How does an antibody grip a surface where lysines crowd around hydrophobic side chains, next to a strand bearing acidic ones? That was the problem posed by this site on the addiction module toxin RelE from Listeriaceae. All structures and outcomes here were computed rather than measured, and real binding may differ.

The target sequence was: MKYDIELTNLAAKQLKKMDGSVKQMLLKGIKRLAERGDTIGKPLGGELAGCRELKFRADGLRLIYTMDNGKIVITILTIAKREDDVVFQMALNELKKEIAAAWSSSR

The starting antibody Fv was: VH: QVQLQESGAGLVKPSETLSLTCGVAGGFNDDAYWSWIRQPPGKGLEWIGEIIGSDAKNYNPSLKSRVTISVDTSKSQFSLKLSSVTAADTAVYYCARLESYRGSNYVFAYWGQGTLVTVSS VL: DIQMTQSPSILSASVGDRVTITCRASQSISNDLAWYQQKPGKAPTLVIYDANKLASGVPSRFSGTESGTEFTLTISSLQPDDFATYYCQQTIDSPYTFGQGTKLEIK

A model of the two together, with the target as the first chain:
């Protein structure tokens, strides 16, 4: 099953600022996420329960995402170096926006 | 050096899917930012969305539920599908490449010639 | 979404005139502002990038300025080739947005 990959505005901006080698690594990871996203990401807990992360170990980067298996869509919330609170607060803020958008479109 | 050209049906019936393809000559790579932009007759420009590489997509929220952008690297093409069209979707559609111009902020330096798509019964 | 508001919508001028077109962003966009020229039946072409830098091949009579969220495009001595519609655009955040356009007409 191949997922459609969508980026939040924040994630798209973050990806645009990556240098060429890091961007290529991330794009390869995103391709794998599209093909195997339900098997390769690590579930997150707490306020980010329902989100997953993909790790890029050499660069210390985390890609945090959600899945909608009904629509077969993965939404990448943020791509950033792991920093306590900062990367998780970014992800939480983006998640709240996605929930609000989904609520509006369902009405 | 980079050249873009839109192709596809110029007439689409309401409720059907608009489908366009952009052929890319002179440089197609996975890390490029490929966009669709439209312009209703006599009106301004609206960014529809982009695909980054072959898989990562970012859509205008106003159109997100109806838009799909995809890449066929073997043909050096990327495509737009816009579902459930109405007369409001009548526009000239452009494909364009977003890039950092001379290390600057990102701009649309390369545009296709544009193709008019009319949504009519 | 960042709204870009251009003024005037239509500008009538004669060859040799100095003309100024204004664009205001609804929030800070730094210098991430481009100006495009569009002639009837043609695609837009880049005139100014980074708010005040000339694109390749653009005559030196074109210039851009920025002050906070207000940006200007100035043509110091209008030529026949300059009668067109001009759009400002930001690419700091998606959705990337354009001003509504300024049609520059011969008087």
């Amino acid at each position: 099953m191949k997922y459609d990959i969508e980026l939040t505005n924040l994630a798209a901006k973050q990806l645009k600022k990556m240098d060429g080698s890091v961007k290529q690594m991330l794009l390869k990871g995103i391709k794998r996420l599209a093909e195997r996203g339900d098997t390769i990401g690590k579930p997150l807990g707490g306020e980010l329960a329902g989100c997953r992360e993909l790790k890029f170990r050499a660069d210390g980067l985390r890609l945090i995402y959600t899945m909608d298996n009904g629509k077969i869509v993965i939404t990448i919330l943020t791509i950033a170096k792991r920093e306590d609170d900062v990367v998780f607060q970014m992800a939480l803020n983006e998640l709240k926006k996605e929930i609000a958008a989904a609520w509006s479109s369902s009405r | 050096q980079v050249q873009l050209q839109e192709s596809g049906a110029g007439l689409v019936k309401p409720s059907e899917t608009l489908s366009l393809t952009c052929g890319v000559a002179g440089g197609f790579n996975d890390d490029a930012y490929w966009s669709w932009i439209r312009q209703p007759p006599g009106k301004g420009l609206e960014w529809i969305g982009e695909i980054i590489g072959s898989d990562a997509k970012n859509y205008n929220p106003s159109l997100k539920s109806r838009v799909t952008i995809s890449v066929d690297t073997s043909k050096s093409q990327f495509s737009l599908k816009l579902s459930s069209v109405t007369a409001a979707d009548t526009a000239v559609y452009y494909c364009a490449r977003l890039e950092s111009y001379r290390g600057s902020n990102y701009v649309f330096a390369y545009w296709g010639q544009g193709t008019l798509v009319t949504v009519s019964s | 979404d960042i709204q870009m508001t251009q003024s005037p919508s239509i500008l009538s001028a004669s060859v040799g005139d100095r003309v100024t077109i204004t664009c205001r962003a609804s929030q800070s966009i730094s210098n991430d502002l481009a100006w495009y020229q569009q002639k009837p039946g043609k695609a837009p072409t880049l005139v100014i990038y980074d708010a005040n830098k000339l694109a390749s091949g653009v005559p030196s009579r074109f210039s851009g300025t920025e002050s906070g969220t207000e940006f200007t495009l100035t043509i110091s001595s209008l030529q026949p080739d300059d009668f067109a519609t001009y759009y400002c655009q930001q690419t700091i955040d998606s959705p990337y947005t354009f001003g509504q356009g300024t049609k520059l007409e011969i008087k």

Numbering runs sequentially along each chain. Binder residues are marked VH or VL, and unmarked residues belong to the target.

At the outset, VH CDR-H2 lay along the target's first strand, VH Y33 and VH Y106 met helical K16, and VL CDR-L3 reached N9, K13 and K16. Each mutant was compared with the parent sequence, meaning the best design up to that point.

## VH Y106D

After VH Y106D, in CDR-H3, the predicted interface was less stable. The tyrosine had rested against K16 and hydrogen-bonded to its backbone, whereas aspartate formed a salt bridge with it. The charge pair perhaps failed to repay the cost of stripping water from a carboxylate.

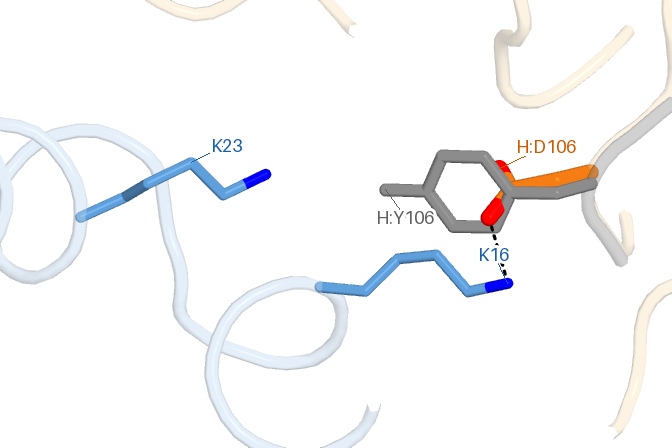
VH Y106D near target K16 and K23, with the old side chain gray, the new one orange and target residues blue. Each close-up shows one of several predicted models, with close polar atoms joined by dashes; the discussion ignores those that don't recur across predictions.

## VH Y106Q

All told, VH Y106Q was predicted to bind about as well as the parent sequence, which stayed in place. Glutamine only grazed K16, and that lysine lost its hydrogen bonds with VH Y33 and VL T91. In possible compensation, VH E50 formed a salt bridge with K16, and VH Y33 hydrogen-bonded to K23.

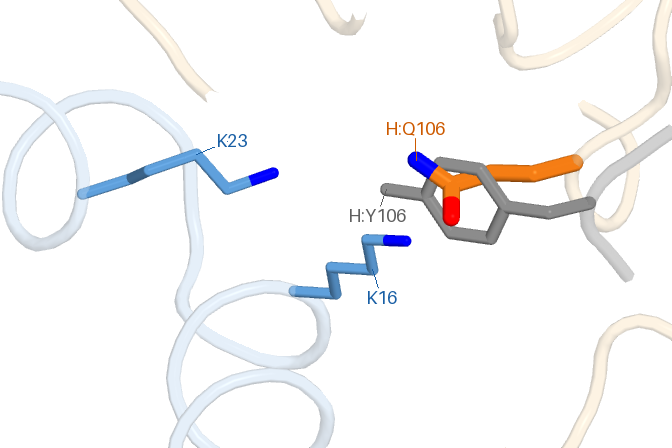
VH Y106Q near target K16 and K23.

## VH D55Y/K57L

With VH D55Y/K57L, in CDR-H2, the complex was expected to form about as readily, and neither mutation was kept. VH Y55 leaned on K31 as the aspartate had. VH L57 gave up the lysine's packing and salt bridge with D4, but retained the backbone hydrogen bonds to I5 and L7. Neighbouring contacts shifted too, and one mutation could have masked the other's effect.

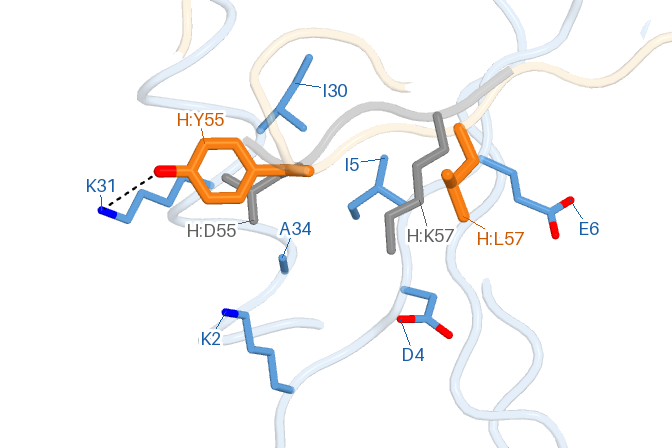
VH D55Y/K57L with target D4, I5, I30 and K31.

## VH A56G/VL Y96W

The modelled interface after VH A56G/VL Y96W was far less stable. In CDR-H2, VH A56 had nestled against L7 and I30, while VL Y96, in CDR-L3, had just brushed K16. The mutant could not be placed reliably on the target. Glycine removed a methyl group and tryptophan added bulk, but the pair did not reveal which mattered.

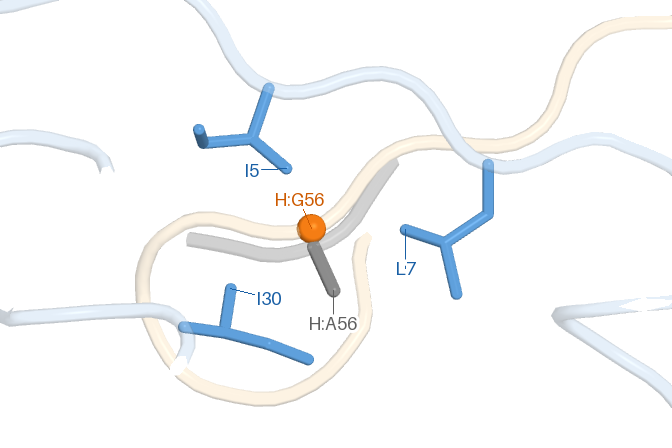
VH A56G with target I5, L7 and I30.

## VH K57P

The VH K57P mutant was predicted to bind far more weakly. The lysine had paired its charge with D4 and its backbone with I5 and L7; with proline, no dependable binding arrangement emerged. Proline lacks an amide hydrogen and restricts the backbone, so it probably disrupted the strand pairing that leucine had preserved.

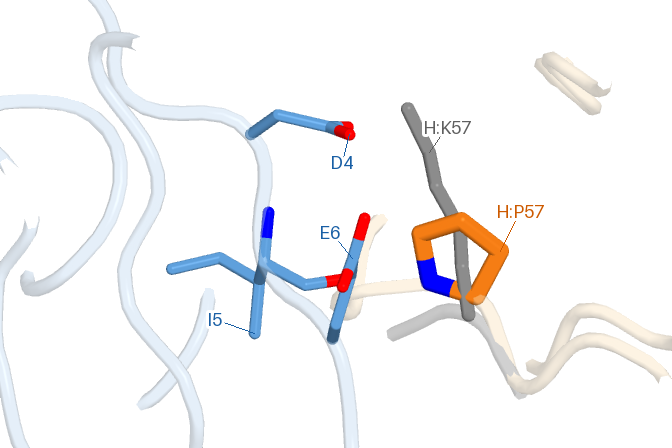
VH K57P laid onto the parent sequence's pose, beside target D4, I5 and E6.

## VH Y33F

With VH Y33F, in CDR-H1, the complex was expected to form more readily, and this mutant became the parent sequence. The ring still lay against K16, although the hydrogen bond to its backbone was gone. The contacts alone did not explain the gain, but burying the hydroxyl may have cost more than its bond returned.

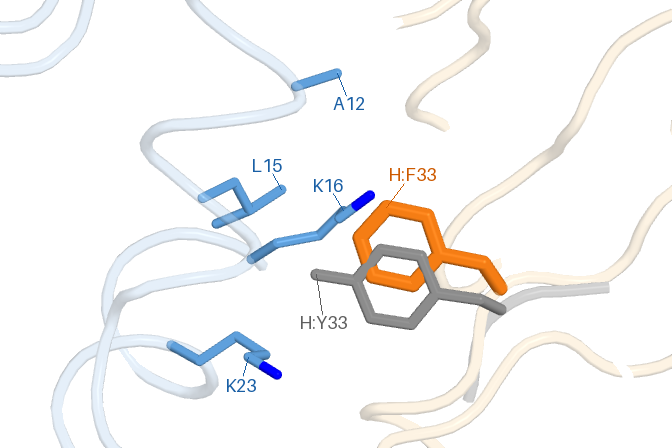
VH Y33F among target A12, L15, K16 and K23.

## VH D55L/L98A

After VH D55L/L98A, the computed interface was more stable, and both mutations were carried forward. Where aspartate had touched only K31, VH L55 spread across M1, I30 and K31. Leucine plausibly suited this patch, since even lysine offers a hydrocarbon stem.

Elsewhere, VH I52 released L27, VH A56 released I30, and VH Y106 lost its bond to the K16 backbone. VH position 98, in CDR-H3, had no lasting target contact before or after, but could have affected loop shape, so the credit belonged to the pair.

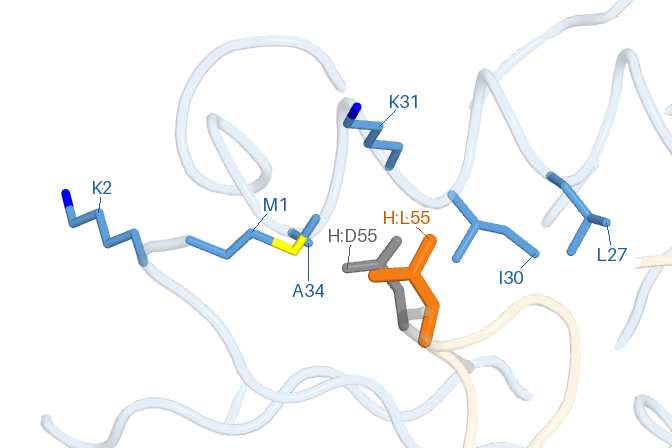
VH D55L with target M1, L27, I30 and K31.

## VH K57Y

Overall, VH K57Y bound far more weakly in the prediction. The backbone bonds to I5 and L7 survived, but the D4 salt bridge disappeared. Lost charge seemed an incomplete explanation, because leucine had been tolerated here in an earlier double mutant. The ring's bulk or the changed neighbours may also have mattered.

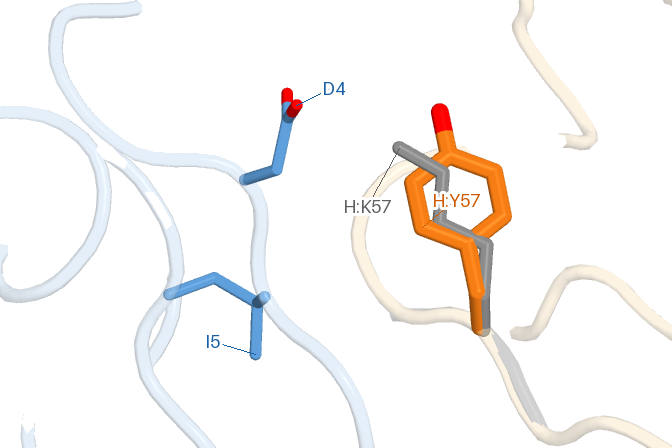
VH K57Y beside target D4 and I5.

## VH A56R

Once the binder carried VH A56R, the complex was expected to form far less readily. Alanine had sat against L7, while the arginine mutant found no convincing position on the target. A long, charged side chain was probably hard to accommodate beside this hydrophobic part of the strand.

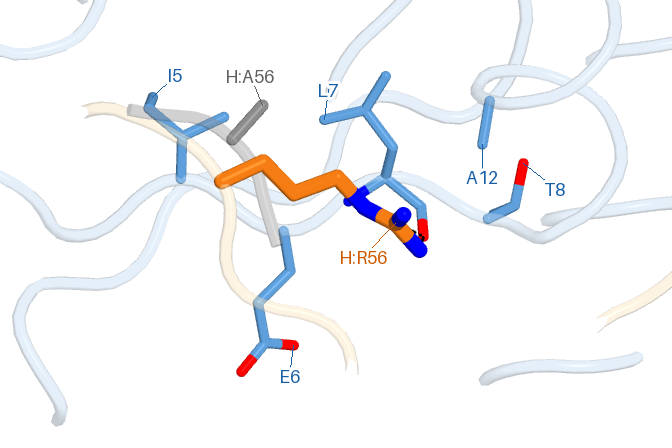
VH A56R near target I5, E6, L7 and A12.

## VH A56V

The predicted interface after VH A56V was far less stable. Valine kept alanine's contact with L7 and added I5, so the contacts offered no obvious reason. Its branched side chain may have crowded the adjoining strand pairing. Touching more of the target did not guarantee a better fit.

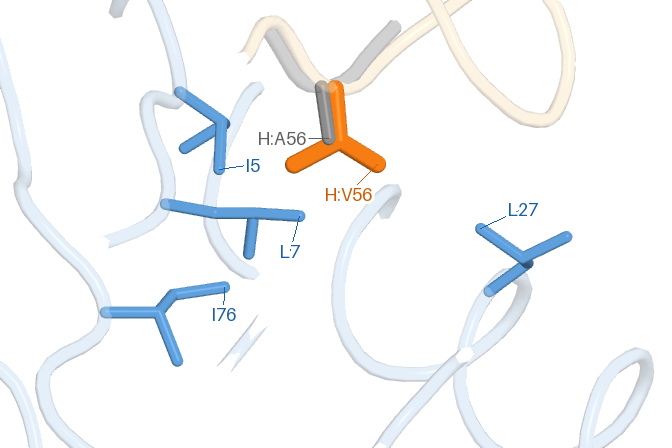
VH A56V among target I5, L7, L27 and I76.

## VH F33Y/I52D

Taken together, VH F33Y/I52D gave far weaker predicted binding. The restored tyrosine stayed against K16 and hydrogen-bonded to K23. In CDR-H2, VH I52 had pressed against L15, but aspartate merely skimmed L7, L15 and L27. Amid other rearrangements, VH L55 lost I30 and K31. A carboxylate among leucines was a likely liability, though its effect was not isolated.

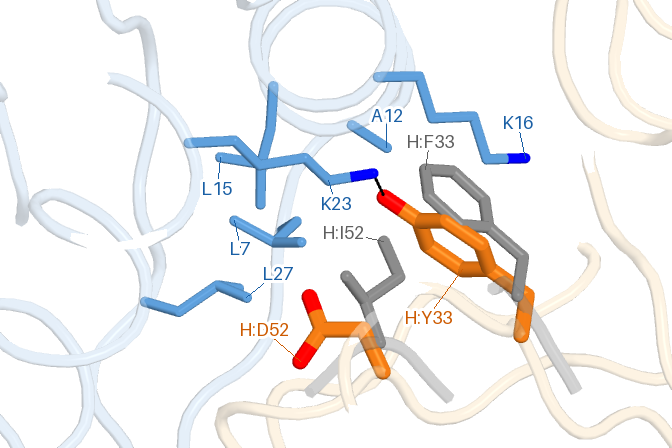
VH F33Y/I52D with target L7, L15, K16, K23 and L27.

## VH Y106T

With VH Y106T, the complex was predicted to form more readily, and the mutation joined the parent sequence. By this stage, the tyrosine had been lying against K16 and hydrogen-bonding to K23. Threonine instead hydrogen-bonded to K16, while VH E50 gained a salt bridge to that lysine and VH I52 added packing against A12 and K16.

These gains apparently outweighed losing a salt bridge between VH D31 and K23 and a backbone bond from VL S94 to N9. Small, neutral threonine may have let its neighbours settle around K16 better than charged aspartate or longer glutamine, although those were tried in a different parent sequence.

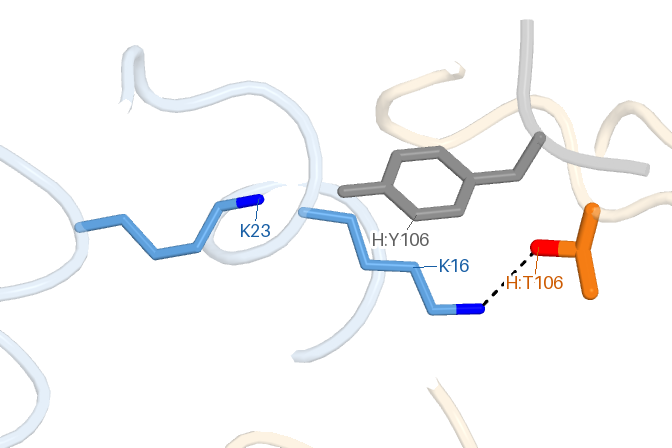
VH Y106T near target K16 and K23.

## VH F33Y/I52D alongside VH T106

When VH F33Y/I52D was applied to this new parent sequence, the modelled interface was far less stable. VH F33 had rested on K16, and VH I52 on A12, L15 and K16; now no trustworthy pose remained. Aspartate was presumably a poor substitute in that broader nonpolar contact, but again the mutations were not separated.

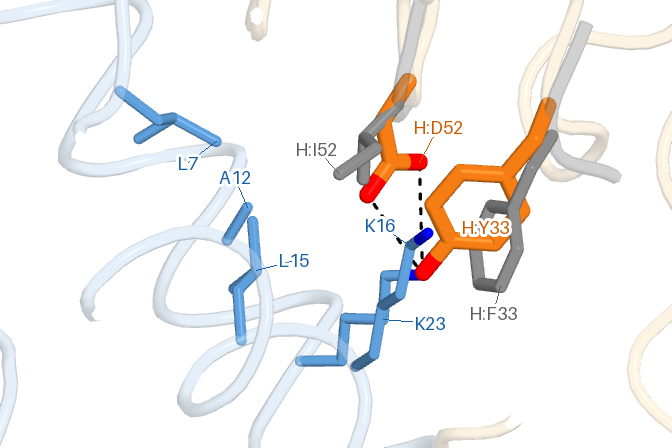
VH F33Y/I52D with target L7, A12, L15, K16 and K23.

## VH I52P/VL S94R

All told, VH I52P/VL S94R was predicted to bind far more weakly. It replaced both the isoleucine against the target helix and a CDR-L3 serine that had hydrogen-bonded to N9. The resulting complex was too uncertain to assign contacts. Proline might have distorted CDR-H2, arginine might have crowded N9, or both.

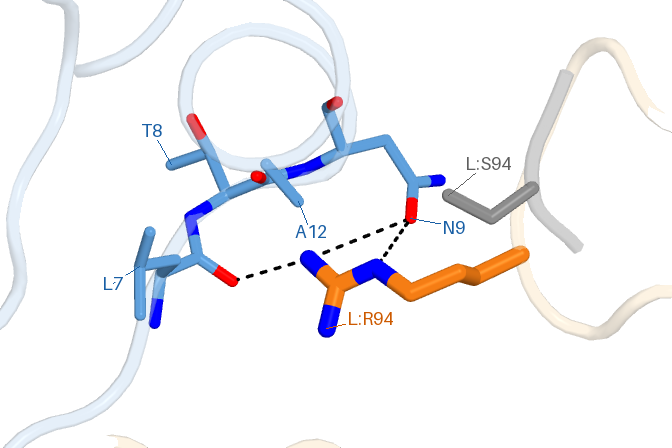
VL S94R near target L7, T8, N9 and A12.

## VH E50S

Following VH E50S, in CDR-H2, the complex was expected to form far less readily. Glutamate's salt bridge with K16 vanished, and serine made no persistent contact. VH I52 also shifted from A12 and K16 toward L27, and VH Y59 lost E6. This suggested that the charge pair helped align the surrounding interface.

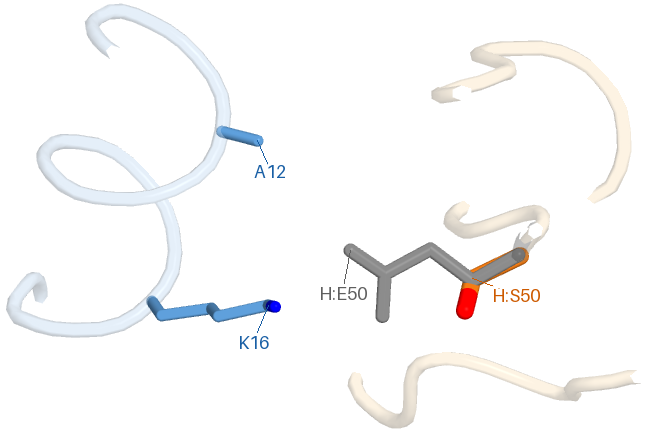
VH E50S beside target A12 and K16.

## VH A56W

The computed interface after VH A56W was far less stable. Alanine's methyl group had fitted against L7, but with tryptophan the binder could not be positioned with any certainty. Together with the arginine and valine results, this suggested a space too tight for much more than alanine.

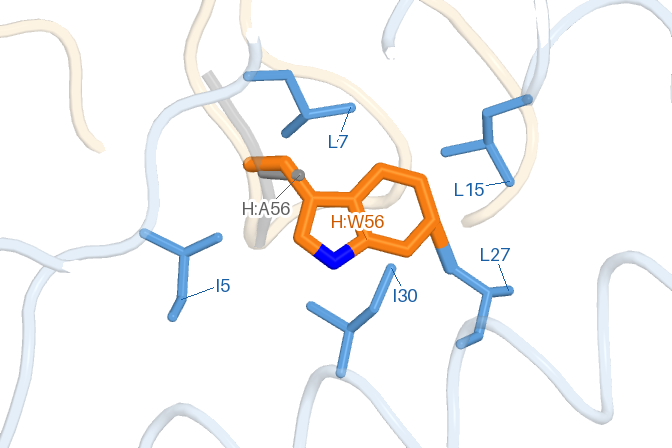
VH A56W among target I5, L7, L15, L27 and I30.

## VL Y96W

On its own, VL Y96W was predicted to bind far more weakly. In this parent sequence, tyrosine had hydrogen-bonded to K16, whereas tryptophan only lay against it. VH N58 and VH Y59 also lost their hydrogen bonds to N9. The larger ring, with no hydroxyl to offer, probably disturbed the fit. It could therefore also have contributed to the earlier result with VH A56G.

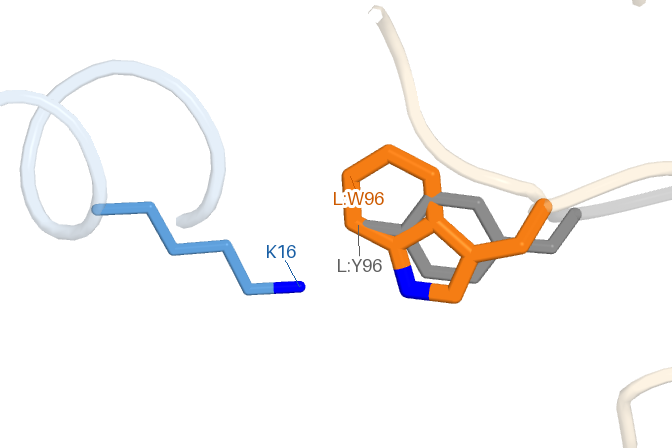
VL Y96W beside target K16.

## VH K57R

With VH K57R, the complex was expected to form about as readily, and the parent sequence kept its lysine. Arginine preserved both the salt bridge with D4 and the backbone hydrogen bonds to I5 and L7. Either flexible, positive side chain apparently served this position.

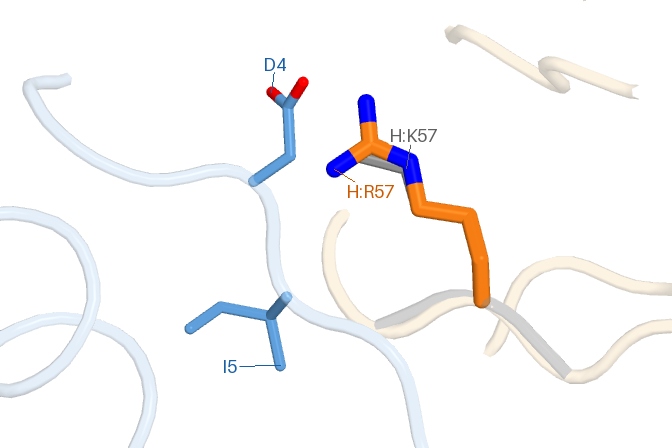
VH K57R beside target D4 and I5.

## What the predictions favored

The best design overall carried VH Y33F/D55L/L98A/Y106T, with VL unchanged. It was predicted to bind far better than the starting antibody, through a confidently modelled interface.

Its sequence was: VH: QVQLQESGAGLVKPSETLSLTCGVAGGFNDDAFWSWIRQPPGKGLEWIGEIIGSLAKNYNPSLKSRVTISVDTSKSQFSLKLSSVTAADTAVYYCARAESYRGSNTVFAYWGQGTLVTVSS VL: DIQMTQSPSILSASVGDRVTITCRASQSISNDLAWYQQKPGKAPTLVIYDANKLASGVPSRFSGTESGTEFTLTISSLQPDDFATYYCQQTIDSPYTFGQGTKLEIK

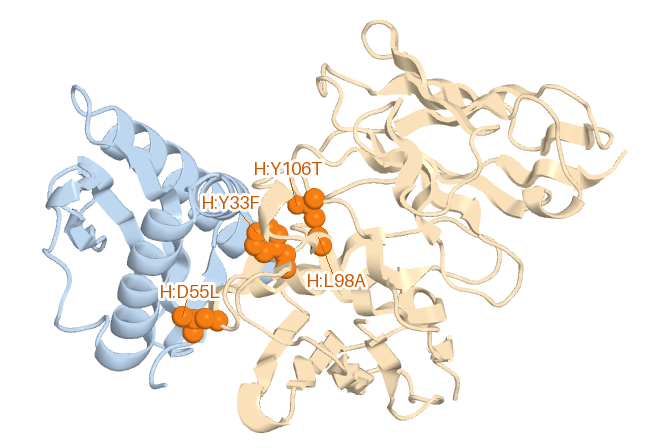
The whole final complex, with the target pale blue, the binder pale orange and side chains that differ from the start as orange spheres.

Along the target's strand, the predictions favored a CDR-H2 backbone able to pair with I5 and L7, with lysine or arginine at VH 57 facing D4. Leucine was tolerated there in one double mutant, while proline and tyrosine were strongly disfavored. Next door, VH 56 did best as alanine, and every larger replacement tried fared far worse. Nearby, framework residue VH K64 formed salt bridges with E6 and E98.

Against the helices, the favored designs offered nonpolar side chains: phenylalanine at VH 33, isoleucine at VH 52 and leucine at VH 55, though the evidence for the last two came from paired mutations. Around K16, the predictions preferred glutamate at VH 50 for a salt bridge, with hydroxyl groups from threonine at VH 106 and tyrosine at VL 96. VL D93 met the charge of K13, while VH N58, VH Y59 and VL S94 hydrogen-bonded to N9.

In short, the predictions favored meeting this target's lysines with both hydrocarbon packing and well-placed polar partners. They argued against breaking the strand pairing, putting charge among its leucines, removing the glutamate beside K16, or adding bulk at VH 56 or VL 96.